# A minibinder against a Porphyromonas haloacid dehalogenase, side chain by side chain

Our target was a haloacid dehalogenase from Porphyromonas: MIKDIVFDFGGVLVDLAPDEAIRRLISLGIRDANTLLDPYLQRGVFKLLEDGTLTTEEFEQELRDTYKKEFTHEQLLWAIGGFIKGIPLYKFETLRKLQKEFRVSVLSNTNPYILEMVDTPSFLNNTPLSQWVDKIYASCQMRLLKPAPEIYREMLKQGDMEPSTTLFLDDGWANVEAAKSVGIRALHVLNGEDWREKVNKIILG

Our starting design was a 73-residue minibinder: MTEAEKGLKFVRRYTKSLEKDLANLELTVARMEGGDKGLGNLALVFLQMVRNNALNIEDYLDVVEEAIKELAK

The two are predicted to dock like this:
């Protein structure tokens, strides 16, 4: 008996284009942006931005210090916003249908730039992300990252969720394994997959 | 704030991150030895995080060392 359905954001609800974000950052003078944003070589200050250790002001100052160059907030917002390639409407319409019976939330390793970008009507059909879901659990605000078990426990606490009635979808195996380790029912989905059939099997059964 | 002080601030931040990720790795491995299945991807991610923290610490120690050399001029 599921009461809460929690979705990863990138690759599950929205399509990602890391190469575009990298290209934009390089065009601003951040020549090693591929290392900064590479999922296999995640080093440097971007991880500290995503786990909330650095504020955007501190992050921007570190970039100025490293590259000896001015960067405006708007430039970085534009560049990091390149991560989002597409926003498939049918998935968000499905969220609306699910909300008739379930509380629907997002649990995302993300940063303040992406959060700012999705908090505008231009996100999808004149509707910001916060109006498509019941709650957004963001790593940079919680100061915790998937797959650390603590982020799942904190989400459960903040949402007054029971693990045994919570379904979590993520395209990362480690994130799924961590959710299961704290008692959450978790479903691994492929990056970009139409997960509707898999979810229906669980909620109808 | 001096360049050395900035570098030490980051060394401390990454050291704290390393300790947390290492503790999570140790717990994960202990659960695997205790028979829990399906934790391999989680263990590998914590291992990579520990490695990355160590590399970041080394990078910022280089920043501190260079700043000390500049002050000695």
């Amino acid at each position: 008996m599921i009461k809460d359905i929690v979705f990863d954001f990138g690759g599950v609800l929205v399509d990602l284009a890391p190469d575009e974000a990298i290209r934009r950052l390089i065009s601003l003078g951040i020549r090693d942006a591929n290392t900064l944003l590479d999922p296999y070589l995640q080093r440097g200050v971007f991880k500290l931005l995503e786990d909330g250790t650095l504020t955007t002001e501190e992050f921007e100052q570190e970039l100025r210090d490293t590259y000896k160059k001015e960067f405006t907030h708007e430039q970085l917002l534009w560049a990091i916003g390149g991560f989002i390639k597409g926003i498939p409407l049918y998935k968000f319409e499905t969220l609306r249908k699910l909300q008739k019976e379930f509380r629907v939330s997002v649990l995302s390793n993300t940063n303040p730039y992406i959060l700012e970008m999705v908090d505008t009507p231009s996100f999808l059909n004149n509707t910001p992300l916060s109006q498509w879901v019941d709650k957004i659990y963001a790593s940079c605000q919680m100061r915790l990252l998937k797959p650390a078990p603590e982020i799942y426990r904190e989400m459960l606490k903040q949402g007054d969720m029971e693990p045994s009635t919570t379904l979590f979808l993520d395209d990362g195996w480690a994130n799924v394994e961590a959710a299961k380790s704290v008692g959450i029912r978790a479903l691994h989905v492929l990056n970009g997959e139409d997960w509707r059939e898999k979810v229906n099997k669980i909620i109808l059964g | 704030m001096t360049e050395a002080e900035k570098g030490l601030k980051f060394v401390r931040r990454y050291t704290k991150s390393l300790e947390k990720d290492l503790a999570n790795l140790e717990l994960t491995v202990a659960r695997m030895e205790g028979g829990d299945k399906g934790l391999g991807n989680l263990a590998l991610v914590f291992l990579q995080m520990v490695r990355n923290n160590a590399l970041n610490i080394e990078d910022y120690l280089d920043v501190v060392e260079e700043a000390i050399k500049e002050l000695a001029k």

The site spanned helices and loops. Binder helix 1 lay mostly along a stretch of the target where Val45, Leu48 and Leu54 sat among charged residues such as Lys47, Glu62 and Asp65. Binder helix 2 ran from the target's Glu177 and Pro147 to its Arg43 loop. Nothing here was measured: every structure and every outcome was computed.

Each mutant carried one edit and was compared with the incumbent, meaning the best design up to that point.

## Along helix 1

A note on p.Lys6Arg: predicted binding went up sharply. The binder's Lys6 had formed a salt bridge with target Asp65. Arginine rested against both Asp65 and Glu62 and paired its charge with Glu62, while binder Tyr60 also settled against that glutamate. The broad guanidinium group probably suited this acidic patch, despite the target's positive Lys68 nearby. This mutant became the incumbent.

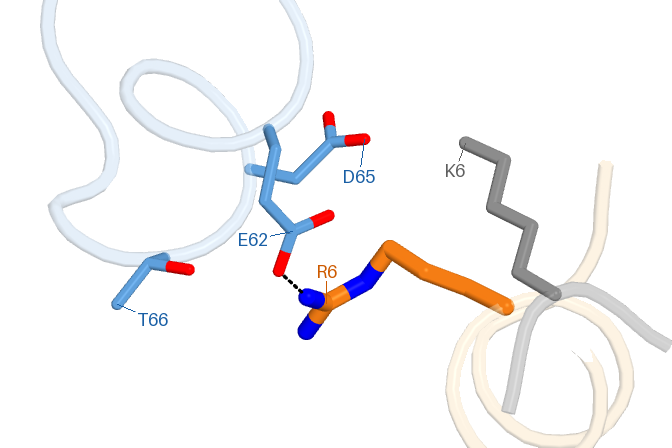
The p.Lys6Arg edit, with the old side chain in gray, the new one in orange, and target Glu62, Asp65 and Thr66 in blue. Only one of the repeated predictions is pictured each time, with dashes for its possible hydrogen bonds; the text counts only contacts that most of the models share.

The modelled interaction between the target and the p.Arg31Thr mutant suffered badly. The binder's Arg31 had only grazed target Ser181, yet with threonine the binder could not be placed reliably. So faint a contact hardly explained the loss, though β-branched threonine may have sat poorly in the helix.

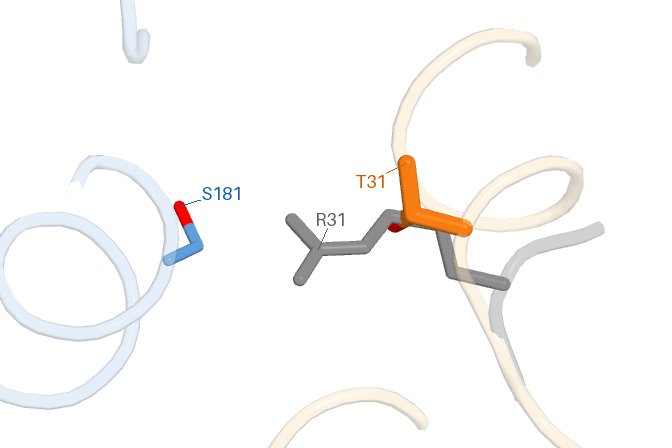
The p.Arg31Thr edit beside target Ser181.

The p.Arg6Asn form of the binder was predicted to grip the target far less tightly. Arginine had reached the target's Glu62 and Asp65, whereas asparagine gave no dependable complex. Short and neutral, it presumably lacked both the reach and the charge for these carboxylates. Arg6 stayed.

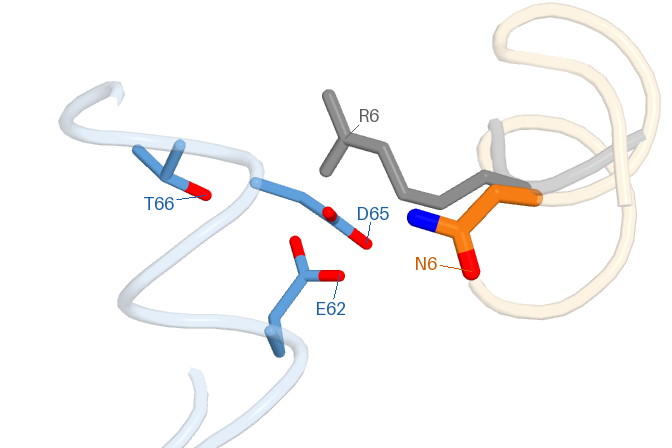
The p.Arg6Asn mutant laid onto the incumbent's pose, with target Glu62, Asp65 and Thr66.

As a variant of the incumbent, p.Phe10Lys was computed to be a much weaker binder. The binder's Phe10 had nestled among target Val45, Leu48, Leu54 and Glu62, and with lysine the docking became uncertain. A nearby glutamate might have seemed inviting, but the patch was largely hydrophobic, and burying a charge in place of a ring was probably costly.

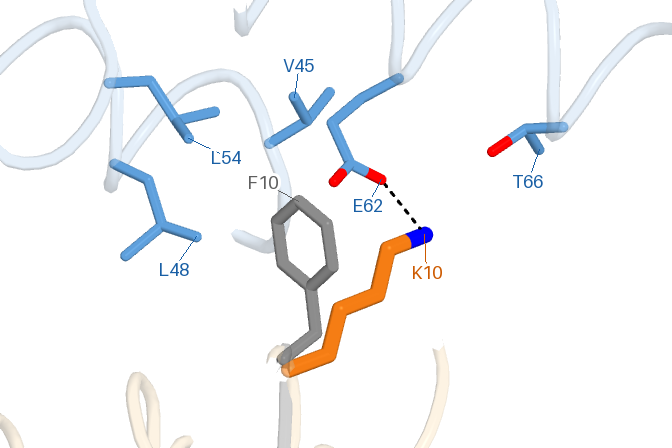
The p.Phe10Lys edit among target Val45, Leu48, Leu54 and Glu62.

With p.Arg31His, expected binding went down steeply. The binder's arginine had just brushed target Ser181, and histidine left no trustworthy arrangement to inspect. Again the contacts offered little explanation. Histidine has no β-branch, so branching alone could not account for both losses here.

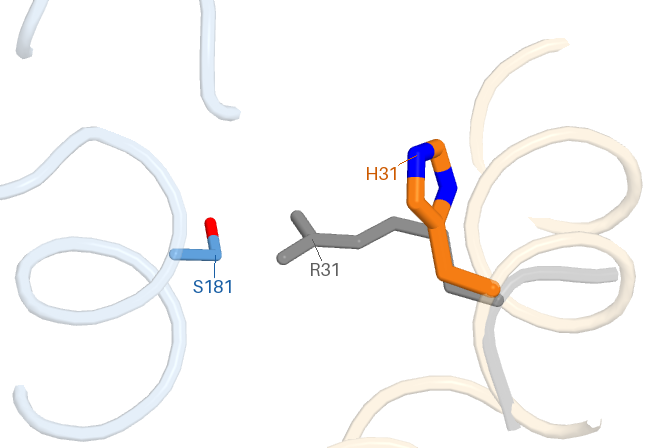
The p.Arg31His edit next to target Ser181.

The predicted interaction between the target and the p.Tyr14Phe mutant benefited. The binder's Tyr14 had hydrogen-bonded to the backbone of target Gly44 and Val45 and leaned on Leu48. Phenylalanine gave up those bonds and lay against Gly44 and Leu48, while binder Arg31 drew against target Ser181 and hydrogen-bonded to its backbone. Perhaps the hydroxyl's bonds had not repaid the cost of shedding water. The new incumbent carried Arg6 and Phe14.

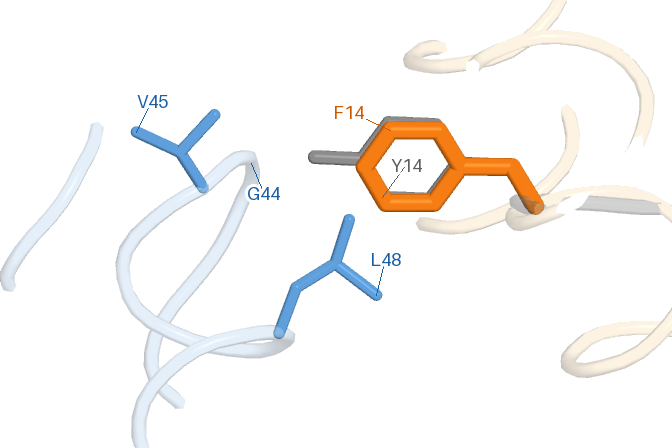
The p.Tyr14Phe edit with target Gly44, Val45 and Leu48.

The p.Phe14Met form gripped the target much less tightly in the prediction. The binder's ring had covered target Gly44 and Leu48, but methionine yielded no convincing placement. Since both tyrosine and phenylalanine had supported a complex, this spot seemed to need a flat, rigid ring as well as hydrophobicity.

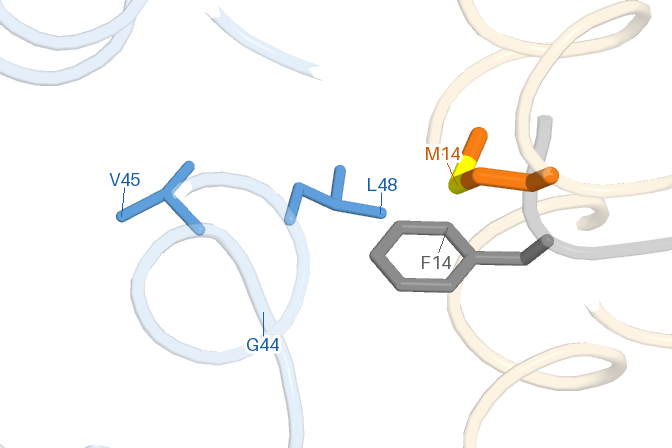
The p.Phe14Met edit facing target Gly44, Val45 and Leu48.

## Helix 2 at the target's Pro147 loop

Against the incumbent, p.Phe46Trp was a far weaker predicted binder. The binder's Phe46 had rested on target Pro147 and Ala148; tryptophan met Pro149 instead, and the binder shifted. Its Arg13 gained a salt bridge to target Asp51 and a hydrogen bond to Thr53, and its Met49 reached Pro147. However, its Ser17 and Arg31 lost their hydrogen bonds to target Lys47 and Ser181, respectively. The larger ring apparently did not fit the original seat.

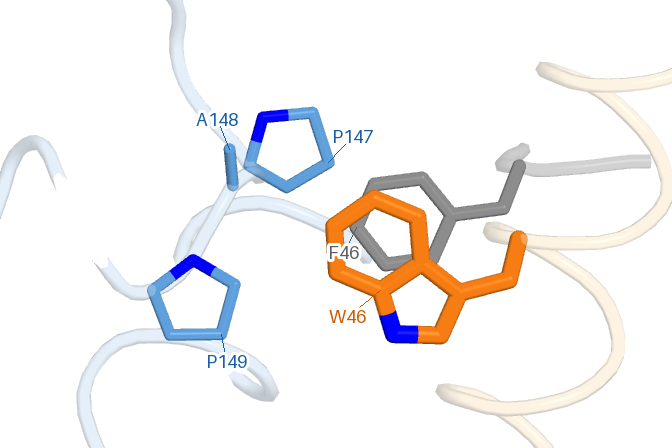
The p.Phe46Trp edit by target Pro147, Ala148 and Pro149.

A note on p.Leu42Lys: computed binding fell a long way. The binder's Leu42 had tucked against target Pro147 and Ala178, with its backbone hydrogen-bonded to Glu177. Lysine produced no reliable complex, plausibly because a charged tip was a poor partner for proline and alanine.

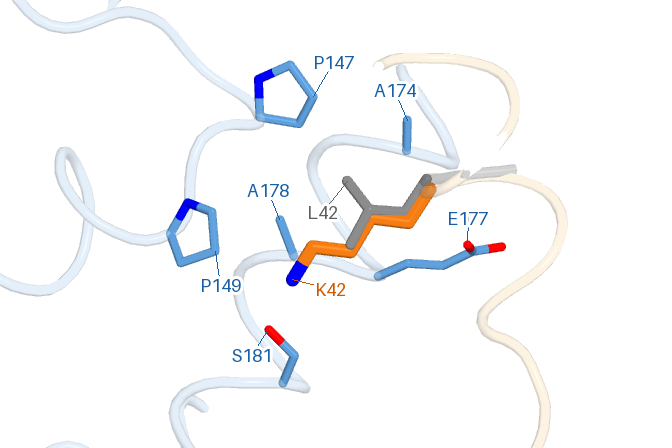
The p.Leu42Lys mutant laid onto the incumbent's pose, near target Pro147, Glu177 and Ala178.

## Both helices at the target's Glu62

The interaction between the target and the p.Tyr60Ile mutant was expected to suffer heavily. On binder helix 2, Tyr60 had both touched and hydrogen-bonded to target Glu62. With isoleucine, the binder's position was unresolved. The shorter side chain had no hydroxyl to offer the carboxylate, though this mutant could not separate the loss of that group from the loss of the ring.

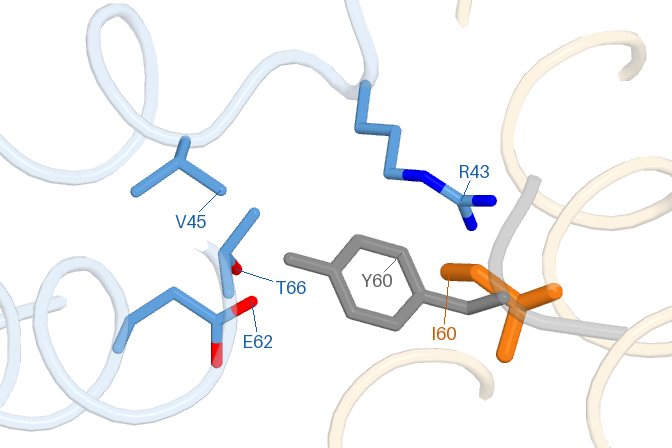
The p.Tyr60Ile edit with target Arg43, Val45, Glu62 and Thr66.

The p.Arg6Tyr form was modelled as holding the target far more loosely. Tyrosine hydrogen-bonded to target Glu62, but arginine's salt bridge and its packing against Glu62 and Asp65 were gone. Binder Lys9 gained a salt bridge to target Glu58, while binder Phe10, Ser17 and Gln48 lost contacts with target Glu62, Lys47 and Leu41, respectively. With lysine, asparagine and tyrosine all behind it, arginine seemed to matter for both charge and shape.

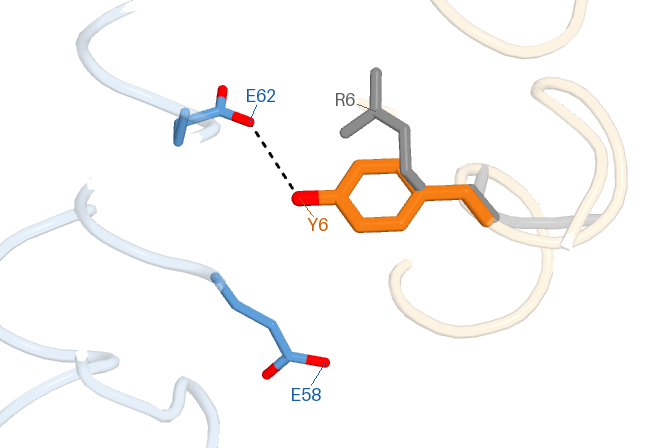
The p.Arg6Tyr edit, with the old binder laid onto the new pose, beside target Glu58 and Glu62.

## The target's Arg43 loop and Glu177 helix

As a variant of the incumbent, p.Asn52Tyr was predicted to bind much more weakly. Asn52, on binder helix 2, had only skimmed target Leu41 and Arg43, and tyrosine left the docking in doubt. Light contact need not mean spare room, and the bulky ring may have crowded the loop.

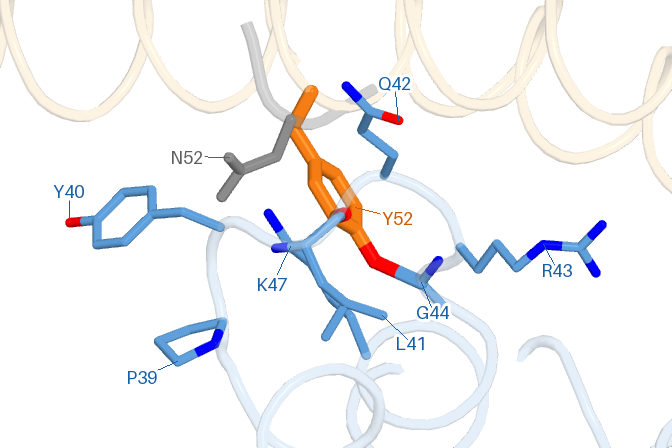
The p.Asn52Tyr edit near target Tyr40, Leu41, Gln42 and Arg43.

With p.Leu42Arg, modelled binding dropped severely. Leucine's fit against target Pro147 and Ala178 gave way to a complex that could not be trusted. Both positive replacements had now fared poorly despite the target's Glu177 nearby, suggesting that this binder position called for a compact, nonpolar side chain.

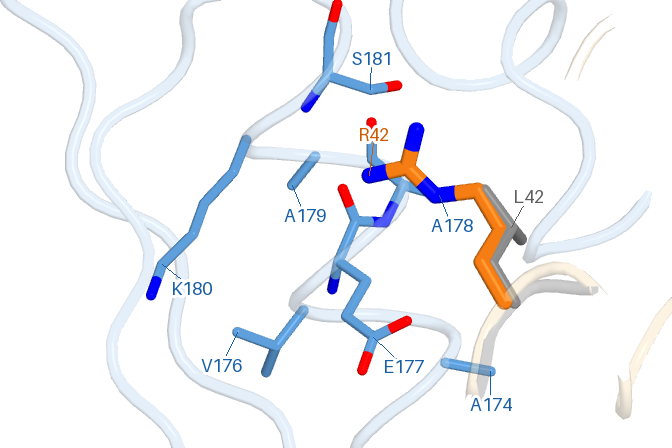
The p.Leu42Arg mutant laid onto the incumbent's pose, by target Ala174, Glu177, Ala178 and Ser181.

The computed interaction between the target and the p.Arg31Met mutant was essentially unaffected. Methionine still touched target Ser181 but lost the hydrogen bond to its backbone. Elsewhere, binder Phe14 traded target Gly44 for Val45, and binder Asn52 hydrogen-bonded to the backbone of target Tyr40 and met Leu41, which binder Gln48 let go. Charge thus appeared dispensable at position 31. A long, flexible, helix-friendly chain may have been what threonine and histidine lacked, although they were tried on an earlier incumbent. Arg31 stayed.

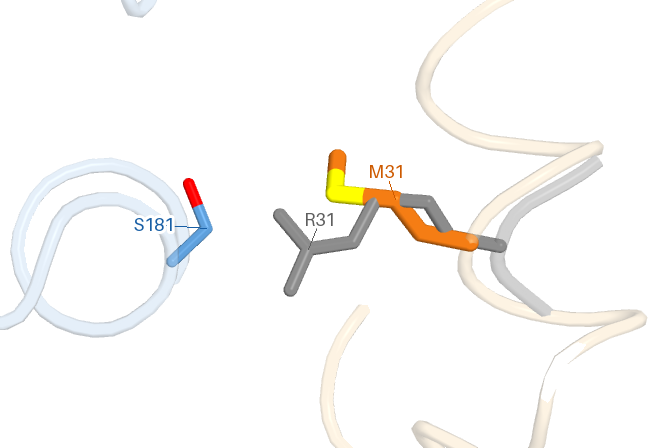
The p.Arg31Met edit alongside target Ser181.

The p.Asn56Asp form of the binder was predicted to grip the target more tightly. On helix 2, Asn56 had made only glancing contact with target Arg43 and Gly44. Aspartate pressed against Arg43, formed a salt bridge with it and hydrogen-bonded to the Gly44 backbone, while binder Glu3 gained a salt bridge to target Lys68. Adding negative charge without adding bulk likely suited this loop. The edit was kept.

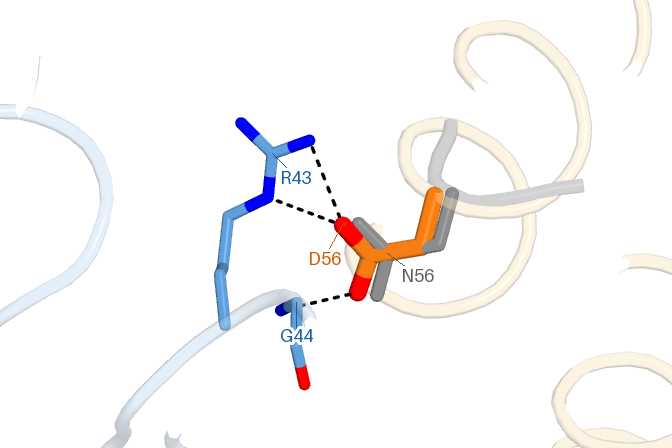
The p.Asn56Asp edit at target Arg43 and Gly44.

## The whole interface

The best design overall combined p.Lys6Arg, p.Tyr14Phe and p.Asn56Asp. It ranked far above the start in predicted binding, and its interface was modelled with confidence.

Its sequence was: MTEAERGLKFVRRFTKSLEKDLANLELTVARMEGGDKGLGNLALVFLQMVRNNALDIEDYLDVVEEAIKELAK

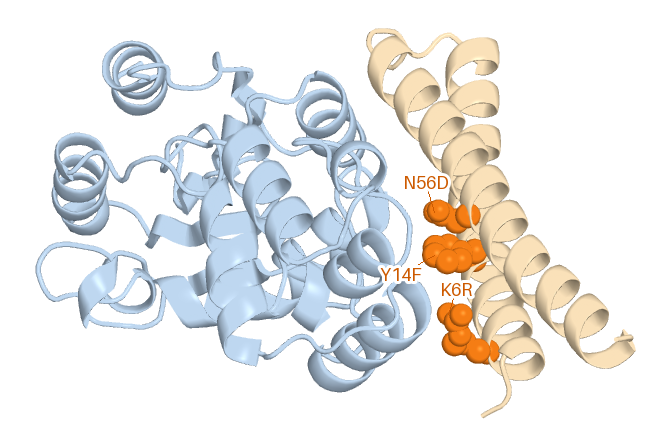
The whole final complex, with the target in pale blue, the binder in pale orange and the side chains that differ from the start as orange spheres.

So what did this target want from a binder? On helix 1, the predictions favored arginine at position 6 against the target's Glu62 and Asp65, and phenylalanines at 10 and 14 over the hydrophobic patch around its Leu48. Position 31 accepted a long, flexible side chain, either arginine or methionine.

On helix 2, they favored leucine at 42 and phenylalanine at 46 against the target's Pro147, a small residue such as asparagine at 52, aspartate at 56 facing target Arg43, and tyrosine at 60 reaching target Glu62. Binder Gly40 and Asn41 also hydrogen-bonded to target Glu177, and binder Asp59 paired with target Arg43, though no mutant tested those positions.

The predictions argued against positive charge at binder positions 10 and 42, extra bulk at 46 and 52, giving up the rings at 14 and 60, neutral replacements at 6, and threonine or histidine at 31.